Q: A phenylalanine on a helix of the target, a protein adenylyltransferase, meets several side chains of a nanobody binder. Both chains are numbered sequentially, without antibody numbering.

The target is: MRREEALRKLRESRKELKKFGVKRIGIFGSIVRNEAKEDSDVDIFVEFEPGKATFKNVAGLVDFLESLFGREVDLLTPAGIESIRLKHVKEEIRKEIQYA

The starting binder is: EVQLVESGGGLVQPGRSLTLSCAASGFTVSSYAMGWYRQAPGKQRELVAAIRGSLGLEIDSVRGRFTISRDNAKNSIYLQMNSLRPEDTALYYCARSDSRSLSMGNPAYWGQGTQVTVSS

Predicted complex (target, then binder):
């Protein structure tokens, strides 16, 4: 899947994404670096509205995104970024995120 | 034959930790959504955590204290349970879902359960 296609699908889904409590959503990783193969997972960065990062919303969001992209997705949140031990990896991901 | 065998339960004091293990046979754990459920006396069985692919999720009431994980080489899933409370007392079950959903659906395959008792 190409970077521009992934971003377009996310932008077209803003109403559905809001139902899961999504505040902001973006892509990163191999798809952004033009290193993704056709069957590569899609790396998703997501910020939820306060109090909306519930099990139901996260599980529902994953199911929705995998249906939307036709492949597995990996989710990363701001808390997930903060847990990364290597500072340079954390900073590279933050620079790399492309928001829909 | 699909089999799920839980272990690691026990009697512990509040604030302590336990690690539950679920050894699977007859299938590859990484190919399914797998979960931990618990059932307290007089209550219905409830999902506690689920894992699929690289993504593990825990229910809101245990988030920050419990962590689900998987070891593909041992064909097993785990539940790390920290800062245990009396309300965590329950029979804990491992389950396999036939769906890909982290909500687990209605699992057809269950282990025998392992008892966790948190009491002062």
């Amino acid at each position: 899947m190409r970077r521009e296609e992934a971003l377009r699908k996310l932008r077209e889904s803003r109403k559905e994404l809001k139902k899961f409590g999504v505040k902001r959503i973006g892509i990163f990783g191999s798809i952004v670096r033009n290193e993704a193969k056709e069957d590569s997972d899609v790396d998703i960065f997501v910020e939820f509205e306060p109090g909306k990062a519930t099990f139901k919303n996260v599980a529902g969001l994953v199911d929705f995104l995998e249906s939307l992209f036709g492949r597995e997705v990996d989710l990363l949140t701001p808390a997930g970024i903060e847990s990364i031990r290597l500072k340079h990896v954390k900073e590279e991901i933050r620079k790399e995120i492309q928001y829909a | 034959e699909v089999q799920l065998v839980e272990s690691g339960g026990g009697l512990v004091q509040p604030g302590r930790s336990l690690t539950l293990s679920c050894a699977a046979s007859g299938f590859t754990v990484s190919s399914y959504a797998m979960g931990w459920y618990r059932q307290a006396p007089g209550k219905q069985r409830e999902l506690v955590a689920a894992i699929r692919g690289s993504l593990g999720l825990e229910i809101d009431s245990v988030r920050g204290r419990f962590t689900i994980s998987r070891d593909n080489a041992k064909n097993s899933i785990y539940l790390q349970m920290n800062s245990l409370r009396p309300e965590d007392t329950a029979l804990y079950y491992c389950a396999r879902s036939d769906s890909r959903s982290l909500s687990m659906g209605n699992p057809a395959y269950w282990g025998q359960g392992t008892q966790v008792t948190v009491s002062s």

How should I read the outcomes?

A: The structures are computed rather than measured, so every effect on binding is a prediction too. Each variant is built on and compared with the reference, the best design so far.

Q: What does S103P do in the binder's CDR3, where serine grazes target F55 and A59?

A: It comes out far behind in the prediction, with no reliable placement on the target. Proline may restrict the loop's shape.

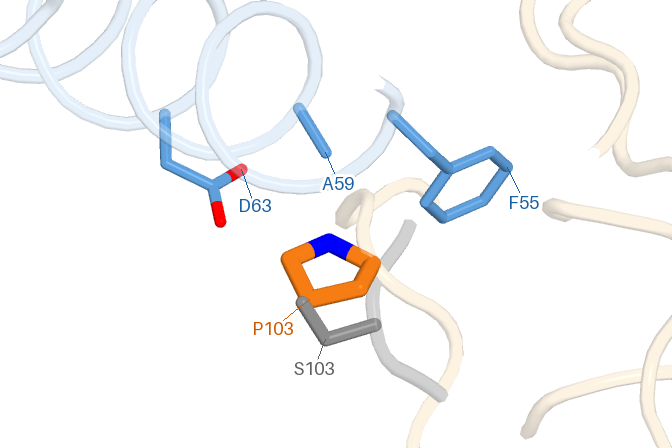
S103P near target F55, A59 and D63, with the old side chain gray, the new orange and target residues blue. These views use one predicted model apiece and draw its polar contacts as dashes; the text follows the consensus of the predictions, so the two can differ.

Q: And I59F in CDR2, where isoleucine rests against target F55?

A: It is expected to hurt. Phenylalanine still meets target F55, so the contacts alone don't explain the loss.

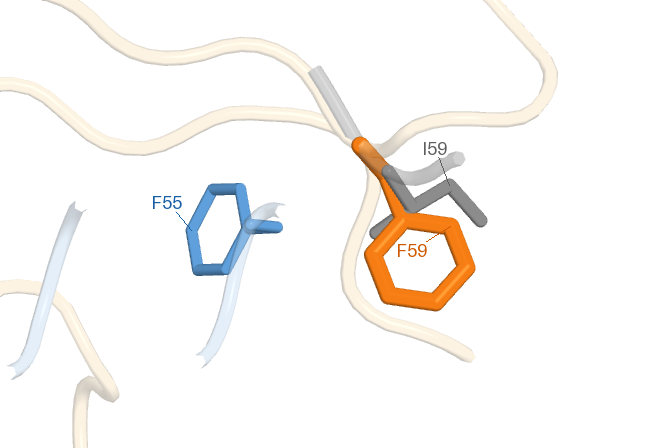
I59F beside target F55.

Q: What about L57D with I59Y? Both original residues touch target F55, and the leucine also reaches V58 and A59.

A: This variant is far less likely to bind, by the model, and its position is uncertain. Burying a charge in that nonpolar patch is probably costly, though the tyrosine may contribute.

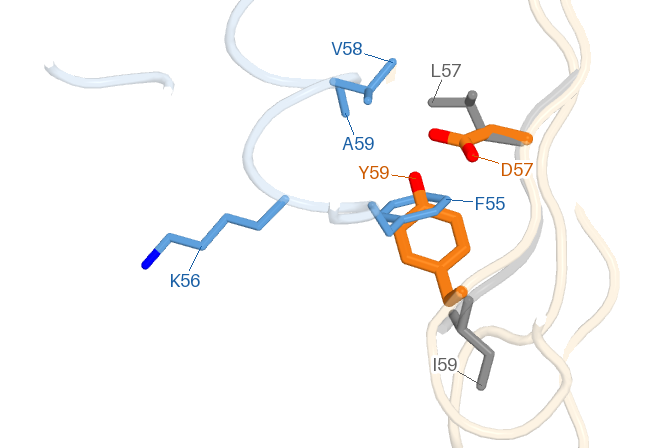
L57D and I59Y overlaid on the reference pose, near target F55, V58 and A59.

Q: Binder R52 forms a salt bridge with target E66. What if R52F accompanies S103M, at the serine grazing target F55 and A59?

A: The pair is expected to hurt badly, and no dependable complex emerges. Losing the salt bridge is a plausible cause, but the changes aren't separated.

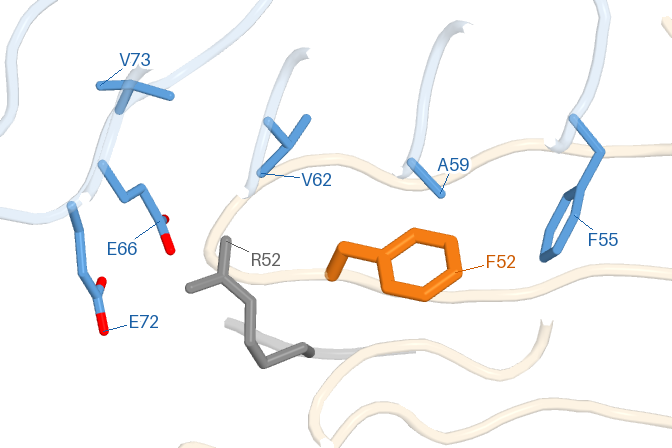
R52F near target V62, E66 and E72.

Q: Suppose R52Q replaces that partner of target E66, while L57F replaces the leucine against target F55, V58 and A59?

A: The prediction puts it far behind, without a settled binding position. Glutamine lacks the charge and phenylalanine may crowd the patch; either could matter.

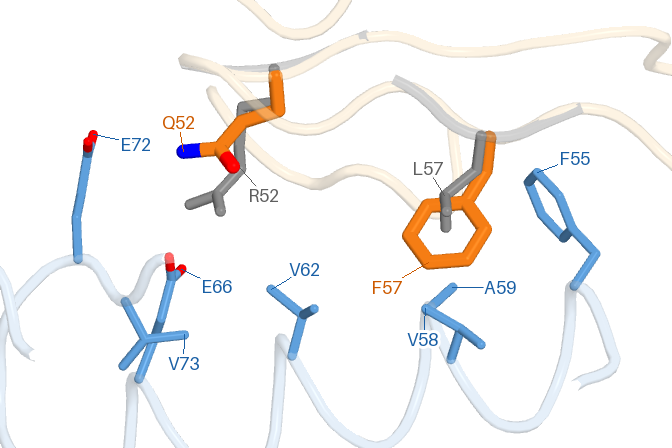
R52Q and L57F overlaid on the reference pose, near target F55, V58 and E66.

Q: Binder G56, in CDR2, has no steady target contact. How does G56A fare?

A: It comes out ahead in the prediction and becomes the reference. Alanine makes no steady contact either, but might help by limiting the loop's flexibility.

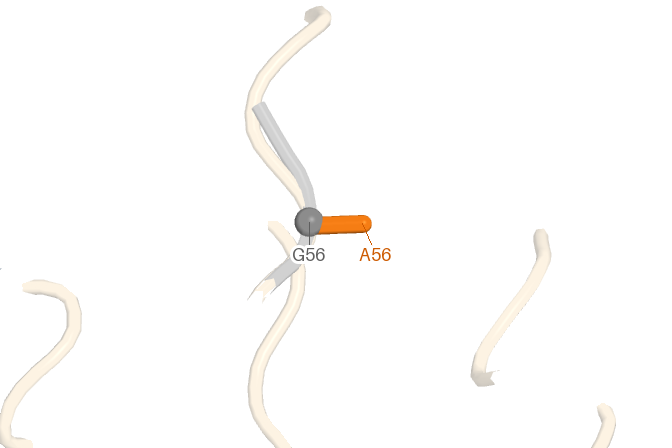
G56A, with no target residue close enough to draw.

Q: What of S103F with G105E? Here the serine brushes target A59 and D63, while the glycine has no lasting contact.

A: Together they are expected to help, and both carry forward. Binder F103 lies against target F55, K56, A59 and G60, and binder R100 adds packing against target E72. Binder E105 has no steady partner. The ring's coverage of the helix is the likelier explanation, though neither change is isolated.

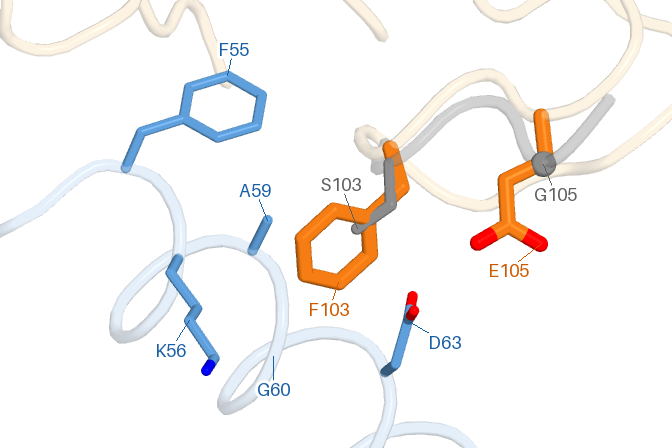
S103F and G105E, with target F55, K56, A59 and G60.

Q: Binder I59 touches target F55, and binder S101 hydrogen-bonds to target D63. What follows from I59V with S101E?

A: Binding becomes much less likely, by the model, with no trustworthy placement. Glutamate may repel target D63, and valine offers less surface for packing.

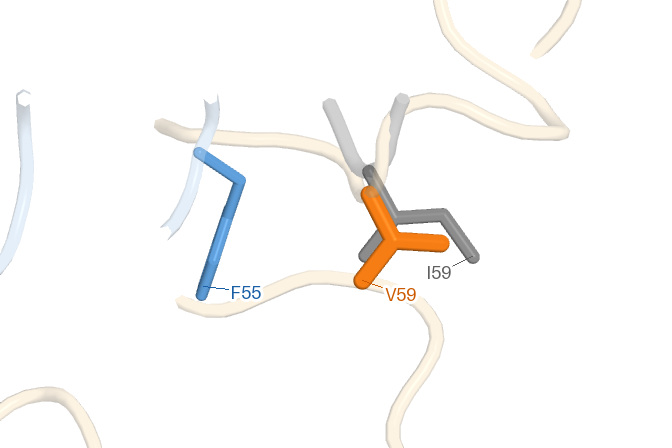
I59V beside target F55.

Q: And L57W alone, at the leucine contacting target F55, V58 and A59?

A: It falls far behind in the prediction, leaving the complex unresolved. Tryptophan is hydrophobic but probably too bulky here.

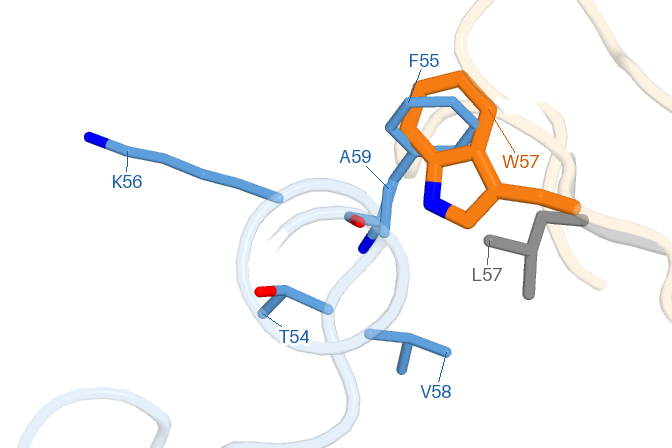
L57W overlaid on the reference pose, near target F55, V58 and A59.

Q: How about L55V with E58I? The leucine sits against target V62 and L75, and the glutamate skims target F55.

A: They are expected to hurt considerably. Binder V55 keeps only target V62, while binder I58 still skims target F55. Binder I59 loses its packing there, although binder L102 gains target A59 and V62. The shorter valine may unsettle CDR2, but so might E58I.

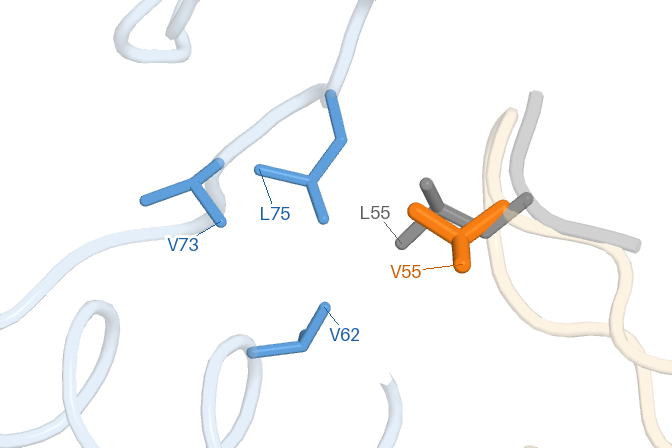
L55V near target V62, V73 and L75.

Q: Binder R100 packs and forms a salt bridge with target E72, and binder F103 covers target F55, K56, A59 and G60. What do R100G and F103Y do?

A: The variant lands far behind in the prediction. Tyrosine keeps most of the packing and hydrogen-bonds to the backbone of target K56 and G60, and binder L102 gains target V62. Glycine loses target E72, which may outweigh those gains.

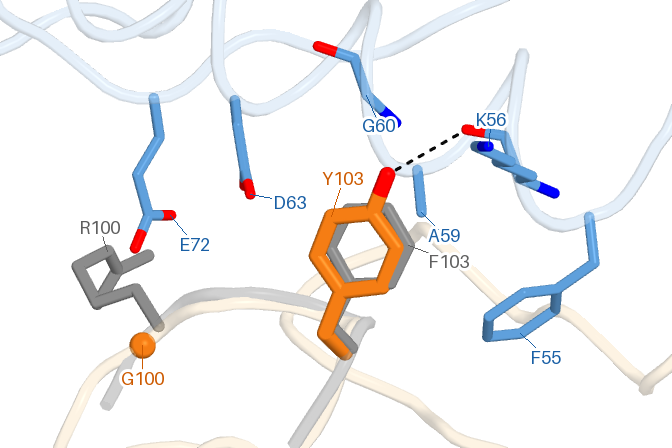
R100G and F103Y near target F55, K56, G60 and E72.

Q: What happens with L57G, at the leucine lying on target F55, V58 and A59?

A: By the model, it is much less likely to bind, and no clear arrangement appears. Removing the side chain probably leaves a gap over the nonpolar patch.

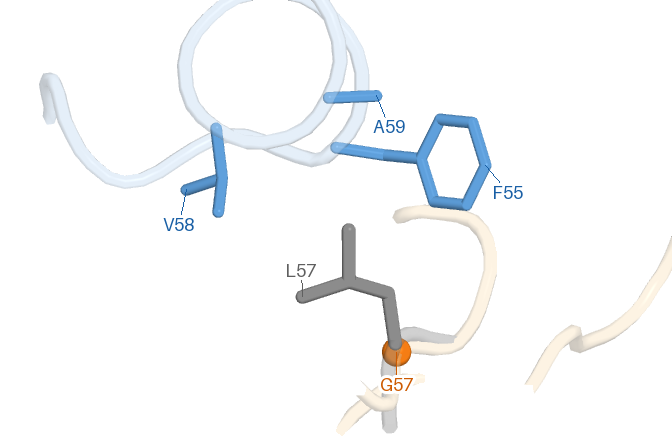
L57G overlaid on the reference pose, near target F55, V58 and A59.

Q: And S54R with R100K? The CDR2 serine hydrogen-bonds to target D74, and the arginine pairs with target E72.

A: This combination is expected to help and becomes the reference. Binder R54 packs against target D74 and forms a salt bridge with it. Binder K100 keeps the bridge to target E72, whose packing passes to binder R52. The added charge pair plausibly helps, but the credit can't be divided.

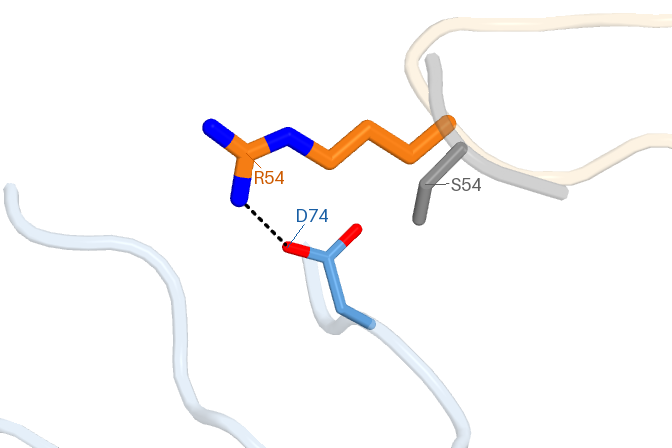
S54R beside target D74.

Q: What about L57P with I59R, where both original residues meet target F55 and the leucine also meets V58 and A59?

A: The prediction leaves it far behind. Both still touch target F55, but proline loses A59. Binder R52 trades packing on target E72 for a hydrogen bond to the V73 backbone, while binder A50 and L102 gain target F55 and A59, respectively. Proline may distort CDR2, and arginine may suit the nonpolar surroundings poorly.

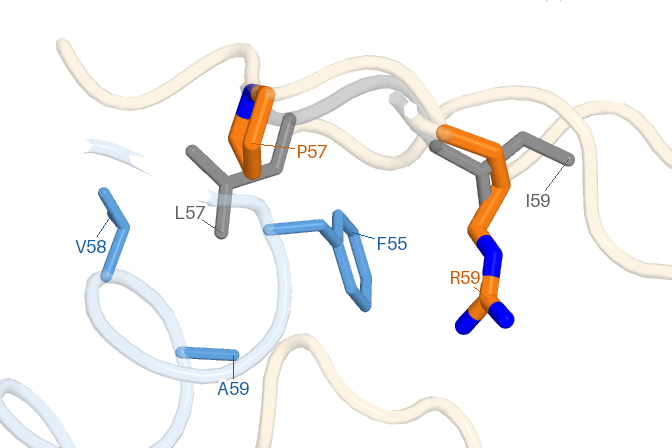
L57P and I59R near target F55, V58 and A59.

Q: How do I59F and F103M fare together? Both original residues contact target F55, and the ring also spans K56, A59 and G60.

A: They are expected to hurt greatly. Binder F59 retains target F55, but methionine keeps only A59, and target E72 loses its packing with binder R52 and bridge with binder K100. I59F alone is already unfavorable in the starting design; reduced helix coverage probably adds to that.

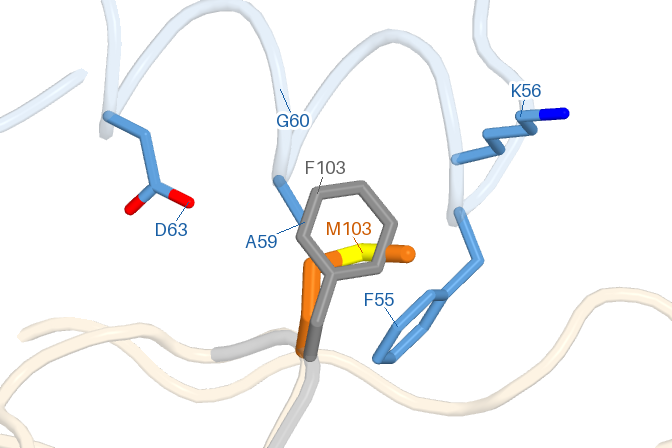
F103M near target F55, K56, A59 and G60.

Q: And R52N with S101Y? The arginine engages target E66 and E72, and the serine hydrogen-bonds to target D63.

A: The model makes binding far less likely and finds no convincing placement. Asparagine cannot supply the salt bridge, and tyrosine may be too large for the serine's place.

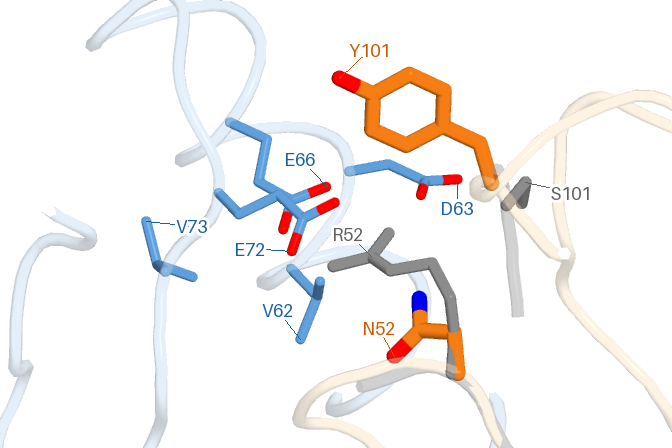
R52N and S101Y overlaid on the reference pose, near target D63, E66 and E72.

Q: Which design is best overall?

A: The one carrying S54R, G56A, R100K, S103F and G105E. It comes out far ahead of the start in the prediction, with a confidently modelled interface.

Its sequence is: EVQLVESGGGLVQPGRSLTLSCAASGFTVSSYAMGWYRQAPGKQRELVAAIRGRLALEIDSVRGRFTISRDNAKNSIYLQMNSLRPEDTALYYCARSDSKSLFMENPAYWGQGTQVTVSS

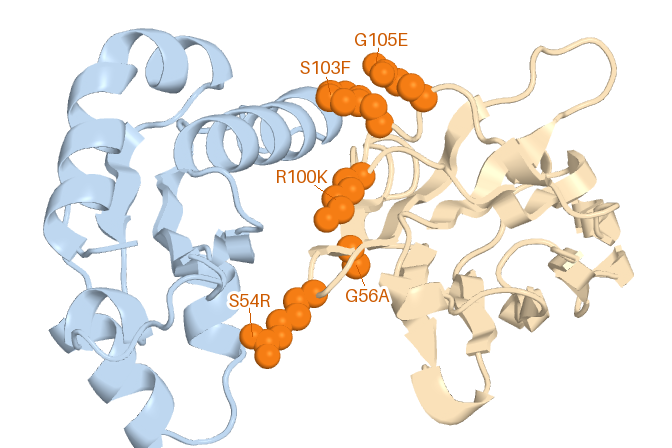
The final complex, with the target pale blue, the binder pale orange and side chains differing from the start as orange spheres.

Q: What does this target want from a binder?

A: The predictions favor closely fitted nonpolar side chains around target F55, V58 and A59: leucine at binder position 57, isoleucine at 59 and phenylalanine at 103, with binder L55 covering target V62 and L75. Framework L47, D60 and R63 add contacts along target A53 to F55, though their importance is untested.

They also favor positive or hydrogen-bonding partners for the target's acidic residues: binder R52 for target E66, R54 for D74, lysine or arginine at 100 for E72, and S101 for D63. Alanine is preferred to glycine at binder position 56.

On the binder, they disfavor tryptophan or glycine at 57, phenylalanine at 59 and proline at 103. Paired changes suggest, less directly, avoiding charges in the nonpolar patch, an acid beside target D63, and the loss of existing salt bridges.